Mutating an antibody Fv against a TIGR02450 family Trp-rich protein

The target was a TIGR02450 family Trp-rich protein from Gammaproteobacteria, possibly a single domain of it. The site consisted mostly of strands and loops, mixing charged, polar and hydrophobic side chains.

Target sequence: MRKLNPEKLYHSKWTAAVVQNKQKHFLVTRLIRDDQDNIVACEIEAVINRKSRQIDWRELCDPTCWEQGWQ

Starting Fv: VH: EVQLQESGAELVRPGTSVKMSCKAAGYTFTSSFIGWVKQRPGHGLEWIGDIDLADGDANYNEKFKGKATLTADTSSSTAYMQLSSLTSEDSALYYCARRKGLMGLYYEYWGQGTLVTVSA VL: DIVMTQSPASLSASVGETVTITCRASENIRNKVTWYQQKQGKSPQLLVYNANILYEGVPSRFSGSGSGTQFSLKINSLQPEDFGSYYCQHNYRLGLTFGTGTKLEIK

Predicted complex (target, then binder):
Amino acid sequence: MRKLNPEKLYHSKWTAAVVQNKQKHFLVTRLIRDDQDNIVACEIEAVINRKSRQIDWRELCDPTCWEQGWQ
Amino acid sequence: EVQLQESGAELVRPGTSVKMSCKAAGYTFTSSFIGWVKQRPGHGLEWIGDIDLADGDANYNEKFKGKATLTADTSSSTAYMQLSSLTSEDSALYYCARRKGLMGLYYEYWGQGTLVTVSA
Amino acid sequence: DIVMTQSPASLSASVGETVTITCRASENIRNKVTWYQQKQGKSPQLLVYNANILYEGVPSRFSGSGSGTQFSLKINSLQPEDFGSYYCQHNYRLGLTFGTGTKLEIK
């Protein structure tokens, strides 16, 4: 598991290790906070079609699922 | 508390179709895929496919293409599976299950199952 | 398809014993193995994902191990509630497949 600072995820670039539905490159477009201002999720957007999803930001910590940057 | 509510048992004739539902209850802040899994006595578990509740995009096990059709009603967080041209081989318990994450291909929450009995 | 070969098919053990269930993948799937428990008459429940990560709420007597093509689930000090069926699943890519299952029965 890689260590990430969730405060620095906004606009970060990611590559899916396993391509699904032609979606390989992603951009973090929003940080989602709880009532105590903790980041609990982020929105990621597939570059190819601008499809967005909310994920638990900790998913990005798994190097077998995500590579940092657009590879 | 995320819960999946499946529709009730079905007793149907060969050659007909059946449609079952899986309603995802509870708010989540992550998108979810709903997967469908077949279980026959003594045969373990078979993955049928999954569907993205956000936009209705589905992935199928090649074995079930033409047999199963997955649809979703995104406004009600409900996934549907229709089985066509039923035979005795389709008699099984069918689970819906919620995928844990976008890239994690494993199921965190499971419904109670819908029993389908195809009786000549 | 990735074939998941699970052994043994059935296993009898007493409360307090330690058992190990194995799963072999037909190709290298890194750490992408998931383990489920299914008690009789109940839905499957997630135990372990990514080979060795316990799902929240799963007792620490369960542990997963392995990488590549060989994987194991170990249950230390069996409890009465541990009897049932166990399935491995690869989560390496779409086209998910399950092992054939291991039925764990009380001796």
């Amino acid at each position: 598991m890689r260590k990430l600072n969730p405060e620095k995820l906004y606009h970060s670039k990611w590559t899916a290790a396993v391509v699904q539905n032609k979606q390989k490159h992603f951009l973090v477009t929003r940080l989602i906070r709880d009532d105590q201002d903790n980041i609990v999720a982020c929105e990621i957007e597939a570059v190819i079609n601008r499809k967005s999803r909310q994920i638990d930001w900790r998913e990005l910590c798994d190097p077998t699922c995500w590579e940092q940057g657009w590879q | 508390e995320v819960q999946l509510q499946e529709s009730g048992a079905e007793l149907v004739r060969p050659g007909t179709s059946v449609k079952m539902s899986c309603k995802a209850a509870g708010y989540t802040f992550t998108s979810s895929f709903i997967g469908w899994v077949k279980q026959r006595p003594g045969h373990g578990l078979e993955w049928i496919g999954d569907i993205d509740l956000a936009d209705g995009d589905a992935n199928y096990n090649e074995k079930f293409k033409g047999k199963a059709t997955l649809t979703a009603d995104t406004s009600s967080s409900t996934a549907y599976m229709q089985l066509s041209s039923l035979t005795s081989e389709d008699s099984a318990l069918y689970y819906c299950a919620r995928r844990k994450g976008l890239m994690g291909l494993y199921y965190e929450y499971w419904g109670q199952g819908t029993l389908v009995t195809v009786s000549a | 398809d990735i074939v998941m070969t699970q052994s043994p098919a059935s296993l009898s053990a007493s409360v307090g014993e330690t058992v190990t269930i194995t799963c072999r993948a037909s190709e290298n799937i890194r750490n992408k193995v998931t383990w489920y428990q299914q008690k009789q008459g109940k839905s499957p429940q997630l135990l372990v994902y990514n080979a060795n990560i316990l799902y929240e709420g799963v007792p620490s007597r369960f542990s997963g191990s392995g990488s590549g093509t060989q994987f194991s689930l170990k249950i230390n000090s069996l409890q009465p509630e541990d009897f049932g069926s166990y399935y491995c699943q690869h989560n390496y890519r779409l086209g998910l497949t399950f092992g054939t299952g291991t039925k764990l029965e009380i001796k």

All structures and binding outcomes here were computed predictions, with no measurements behind them. HC and LC mark the binder's heavy and light chains, numbered sequentially rather than by an antibody scheme. Each variant was built from and compared with the reference, the best design up to that point.

In the starting model, HC Asp52, Asp55 and Asp57 formed salt bridges with target Lys51, and HC Asp52 also reached target Arg53. HC Leu102 and Met103 lay against the surface around target Trp66, while HC Ser31 and target Gln54 were hydrogen-bonded backbone to backbone.

One would expect the HC p.Gly101Ser variant, in CDR-H3, to bind more tightly than the starting Fv. Glycine had only grazed target Glu59, whereas serine hydrogen-bonded to it, a natural pairing for a small donor and an acidic residue. Elsewhere, HC Asn59 gained a hydrogen bond to target Asn21, LC Tyr92 met target Val18, and LC Leu94 made a backbone hydrogen bond with target Gln20. The benefit may therefore have included better seating of the whole Fv. This variant became the reference.

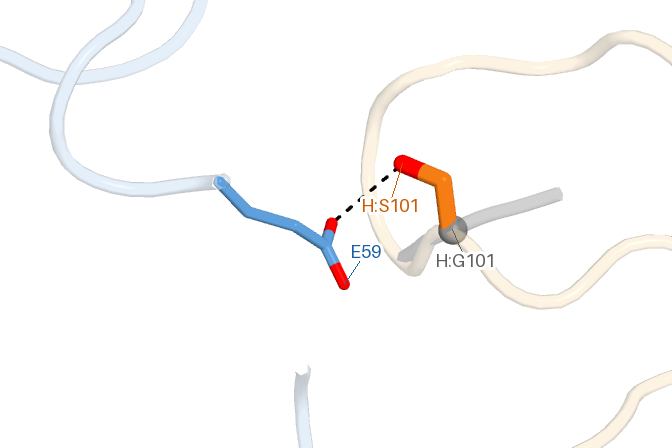
HC p.Gly101Ser beside target Glu59, with the old residue in gray, the new side chain in orange and the target in blue. Throughout, dashed lines are the polar contacts of just the one model drawn; only those that persist from model to model count as bonds in the text.

With HC p.Asp52Glu, in CDR-H2, predicted affinity rose. Glutamate kept the salt bridges to target Lys51 and Arg53 and also rested against the arginine, suggesting that the extra methylene improved the fit while preserving the charge pairing. HC Phe29 picked up contact with target Asp34 and Val40, as did HC Thr30 with target Ile55. The mutation was carried forward.

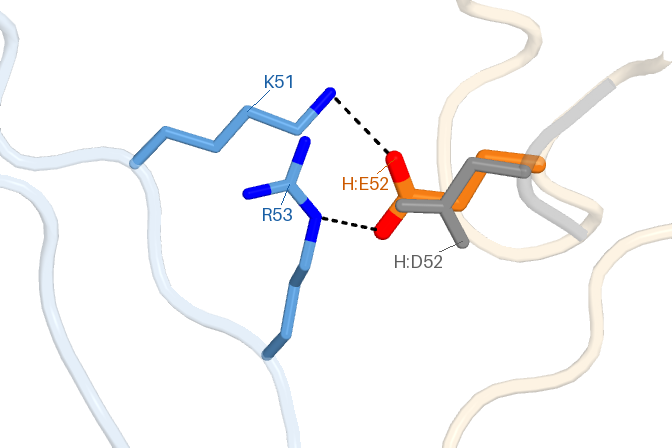
HC p.Asp52Glu with target Lys51 and Arg53.

The bottom line on HC p.Asn59Thr, in CDR-H2, was essentially unaffected binding in the prediction. Asparagine had hydrogen-bonded to target Asn21, which threonine hardly reached. That bond apparently added little, as can happen when water is an equally good partner. The reference kept asparagine.

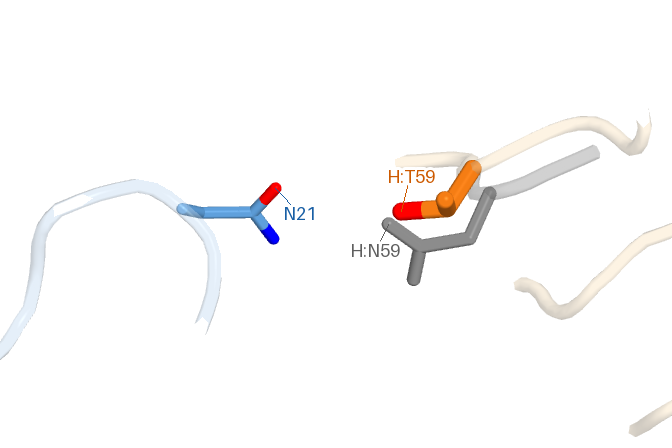
HC p.Asn59Thr near target Asn21.

Against the reference, the HC p.Met103Phe variant, in CDR-H3, lost heavily on predicted affinity. Methionine had nestled among target Ala16, Phe26, Cys65 and Trp66. The variant could not be placed reliably, so its contacts were unknown. Since both side chains are hydrophobic, shape was the likely problem: a rigid ring may not fit where a flexible, unbranched chain does. Methionine stayed.

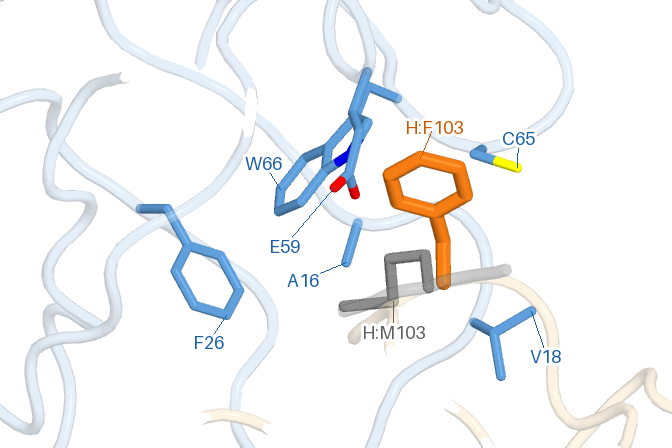
HC p.Met103Phe with target Ala16, Val18, Phe26, Glu59, Cys65 and Trp66.

One would expect the HC p.Phe29Glu variant, in CDR-H1, to bind more weakly than the reference. Phenylalanine had leaned against target Asp34 and Val40, while glutamate merely brushed target Gln54. Losing the nonpolar contact with the valine probably mattered, and the aspartate would have been an unwelcoming neighbor for another acid. The mutation was dropped.

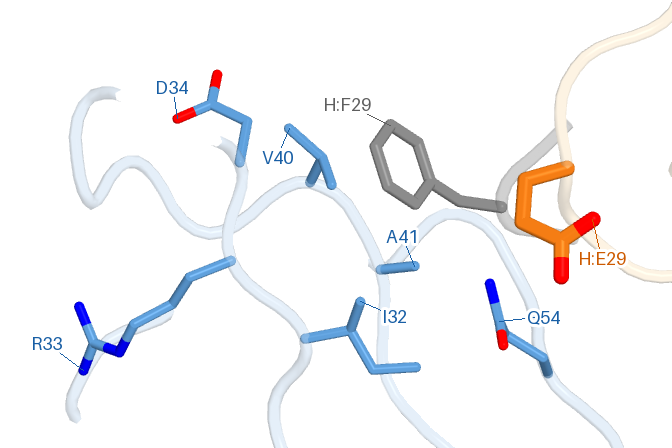
HC p.Phe29Glu with target Ile32, Arg33, Asp34, Val40, Ala41 and Gln54.

With HC p.Leu102Arg, in CDR-H3, computed affinity fell sharply. Leucine had sat against target Arg53, Ile55 and Trp66, with a backbone hydrogen bond to target Glu59. No trustworthy arrangement emerged for the variant. A plausible cause was the cost of putting a positive charge on a largely hydrophobic patch, next to the target's own arginine. The reference was unchanged.

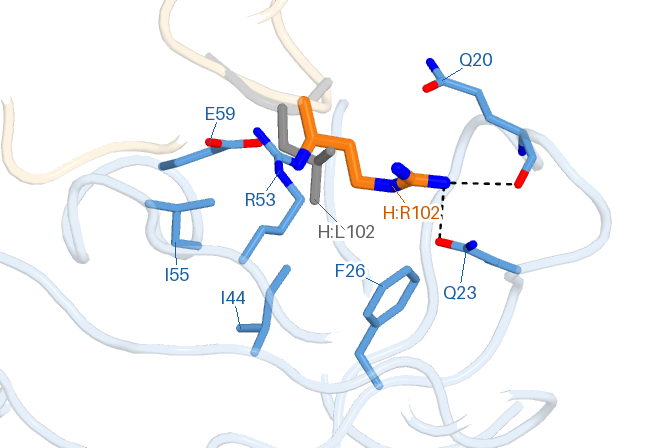
HC p.Leu102Arg among target Gln20, Gln23, Phe26, Ile44, Arg53, Ile55 and Glu59.

For LC p.Leu94Tyr, in CDR-L3, the bottom line was poorer predicted binding. Both residues touched target Gln20 and made a backbone hydrogen bond with it, so the contacts did not explain the loss. Leucine was retained.

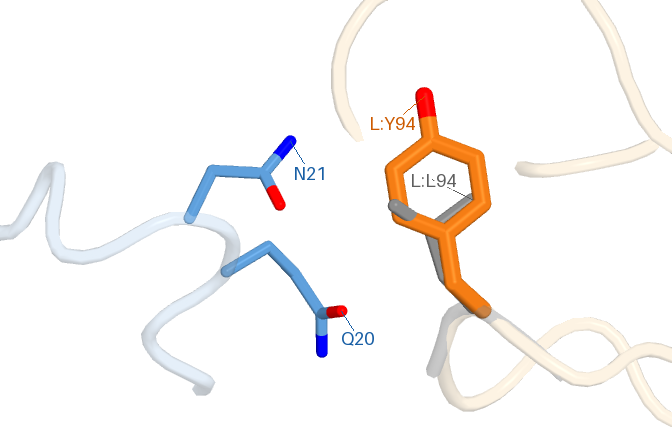
LC p.Leu94Tyr beside target Gln20 and Asn21.

Against the reference, the LC p.Leu94Ile variant roughly tied on modelled affinity. Isoleucine preserved both the contact and the backbone hydrogen bond with target Gln20. Taken with the tyrosine result, this suggested that the position accommodated a medium aliphatic side chain more readily than a large aromatic one. The mutation was not adopted.

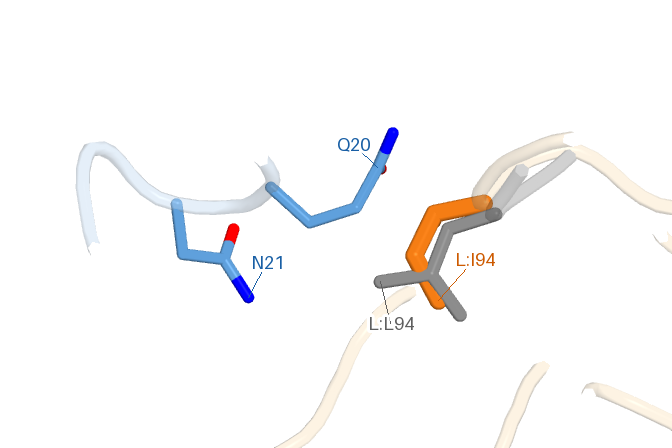
LC p.Leu94Ile beside target Gln20 and Asn21.

One would expect the LC p.Tyr92Phe variant, in CDR-L3, to bind about as tightly as the reference. Either ring lay against target Val18. A valine side chain offers no hydrogen-bonding partner, which may be why the hydroxyl was dispensable. Tyrosine remained in place.

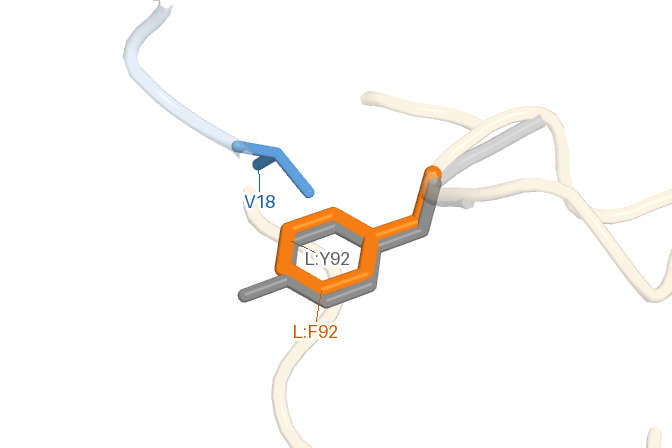
LC p.Tyr92Phe next to target Val18.

With HC p.Glu52Leu, in CDR-H2, predicted affinity fell steeply. The salt bridges from this position to target Lys51 and Arg53 disappeared, leaving only a glancing contact with the arginine. HC Phe29 also lost target Asp34 and Val40, and HC Thr30 lost target Ile55. HC Asp55 and Asp57 formed new salt bridges to target Arg53, but these evidently did not compensate. The basic patch seemed to need an acid at this particular position, and glutamate was kept.

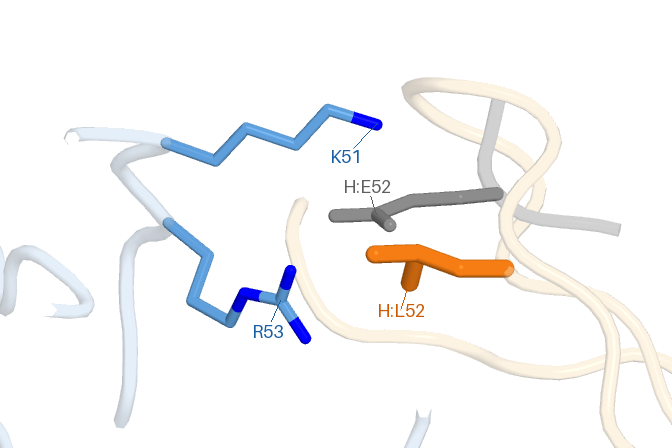
HC p.Glu52Leu with target Lys51 and Arg53.

The bottom line on LC p.Lys32Val, in CDR-L1, was much poorer computed binding. Lysine had formed a salt bridge with target Asp62 and had both touched and hydrogen-bonded to target Thr64. Valine, short and uncharged, made no lasting contact. The hydrogen bonds from HC Asn59 to target Asn21 and from LC Leu94 to target Gln20 went too, along with the contact between LC Tyr92 and target Val18. The lysine probably helped anchor this side of the Fv, and it stayed.

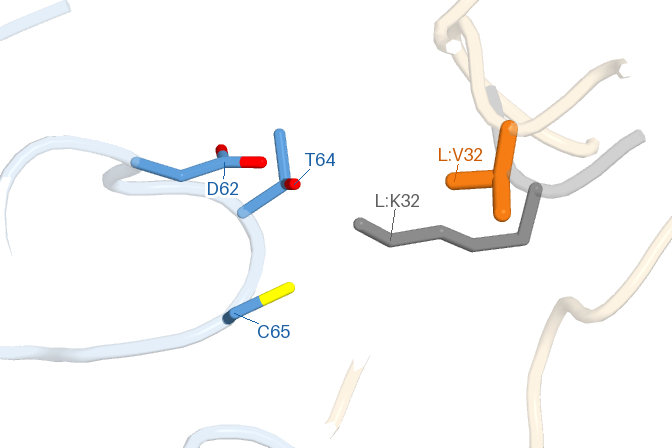
LC p.Lys32Val with target Asp62, Thr64 and Cys65.

Against the reference, the HC p.Lys100Thr variant, in CDR-H3, came out about level on predicted affinity. Both residues only skimmed target Glu59. The lysine had made no salt bridge despite the nearby acid, so there was presumably little to lose. The reference stood.

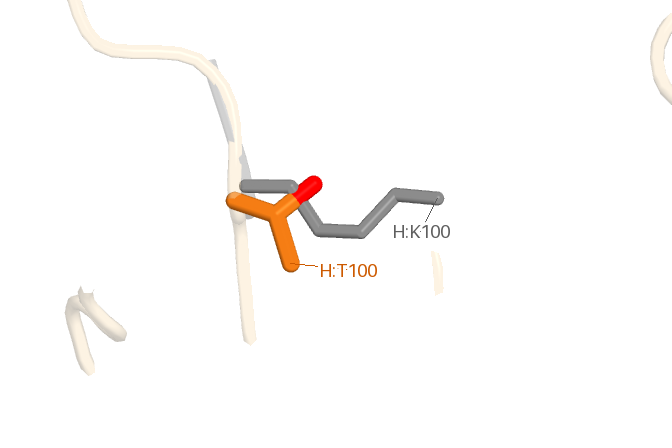
HC p.Lys100Thr, with no target residue near enough to be drawn.

One would expect the HC p.Leu102Tyr variant, in CDR-H3, to bind more tightly than the reference. Tyrosine kept leucine's contacts with target Arg53 and Trp66 and the backbone hydrogen bond to target Glu59. It gave up target Ile55 but reached target Phe26 and Gln20, adding a backbone hydrogen bond with the latter. Next door, HC Met103 traded target Phe26 for Val18. HC Glu52 stopped resting against target Arg53, though their salt bridge remained, and LC Leu94 lost its backbone hydrogen bond to target Gln20. Unlike arginine, tyrosine offered a broad, neutral ring, which likely suited the aromatic and arginine side chains around it. This variant became the reference.

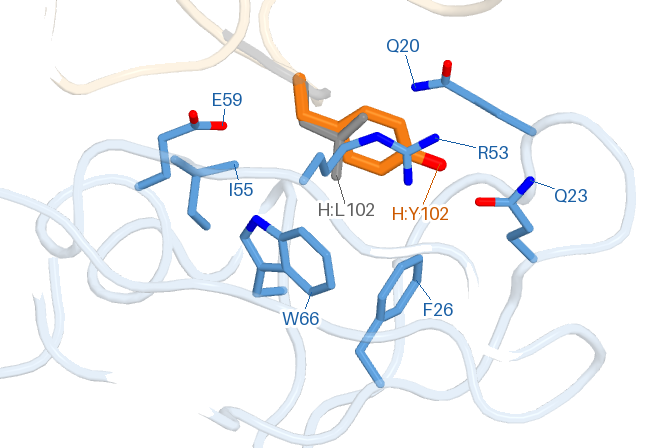
HC p.Leu102Tyr among target Gln20, Gln23, Phe26, Arg53, Ile55, Glu59 and Trp66.

With HC p.Met103Lys, in CDR-H3, modelled affinity dropped by a wide margin. Methionine had contacted target Ala16, Val18, Cys65 and Trp66 and made a backbone hydrogen bond to target Glu59. The variant's placement was too uncertain to read contacts from. Lysine is also flexible and unbranched, but burying its charge on this nonpolar surface would probably be costly. Together with the phenylalanine result, this suggested that both shape and hydrophobicity mattered. The mutation was discarded.

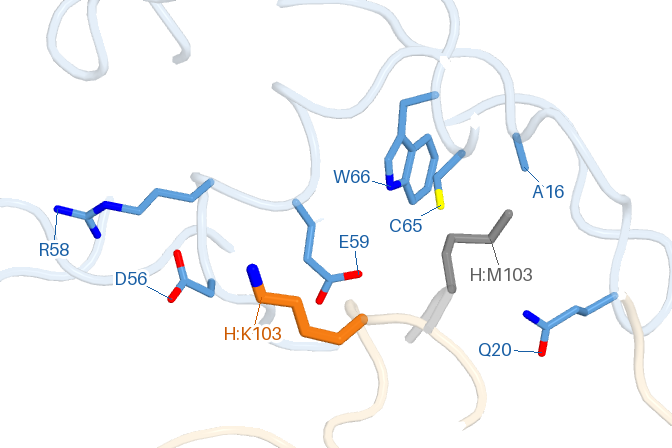
HC p.Met103Lys laid onto the earlier design's pose, with target Ala16, Gln20, Asp56, Arg58, Glu59, Cys65 and Trp66.

For LC p.Arg30Lys, in CDR-L1, the bottom line was little change in predicted binding. Arginine had touched target Thr64, whereas lysine found no consistent partner. HC Glu52 lost its salt bridge to target Lys51 but settled against target Arg53, which also gained a salt bridge from HC Asp55. Target Gln20 lost contact with LC Leu94 and gained a hydrogen bond with HC Asn59. These shifts may have balanced out, and arginine was retained.

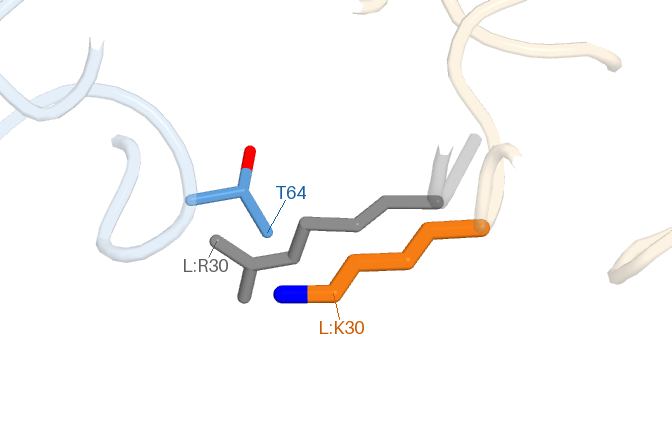
LC p.Arg30Lys near target Thor64.

The best design overall carried HC p.Asp52Glu, p.Gly101Ser and p.Leu102Tyr, with the LC unchanged. It was predicted to bind far better than the starting Fv, and its interface was modelled with confidence.

Final Fv: VH: EVQLQESGAELVRPGTSVKMSCKAAGYTFTSSFIGWVKQRPGHGLEWIGDIELADGDANYNEKFKGKATLTADTSSSTAYMQLSSLTSEDSALYYCARRKSYMGLYYEYWGQGTLVTVSA VL: DIVMTQSPASLSASVGETVTITCRASENIRNKVTWYQQKQGKSPQLLVYNANILYEGVPSRFSGSGSGTQFSLKINSLQPEDFGSYYCQHNYRLGLTFGTGTKLEIK

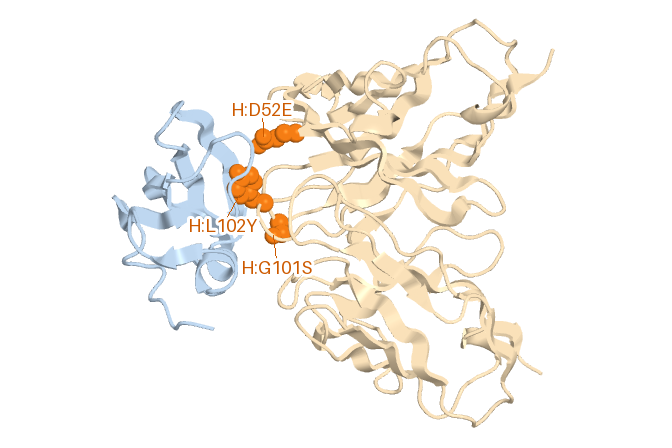
The final complex, with the target in pale blue, the binder in pale orange and the side chains that differ from the start as orange spheres.

The predictions favored a binder with uncharged CDR-H3 side chains over the surface around target Trp66: an aromatic tyrosine at HC 102, a slender, hydrophobic methionine at HC 103, and a small hydrogen-bond donor at HC 101 for target Glu59. Around these, they favored an acid at HC 52, preferably glutamate, for target Lys51 and Arg53, a lysine at LC 32 for target Asp62 and Thr64, and a phenylalanine at HC 29 against target Val40. HC 59, HC 100, LC 30 and LC 92 tolerated the substitutions tried, and LC 94 accepted leucine or isoleucine. The predictions weighed most heavily against a positive charge at HC 102 or 103, a rigid ring at HC 103, and nonpolar replacements for the charges at HC 52 and LC 32. They also disfavored an acid at HC 29 and tyrosine at LC 94.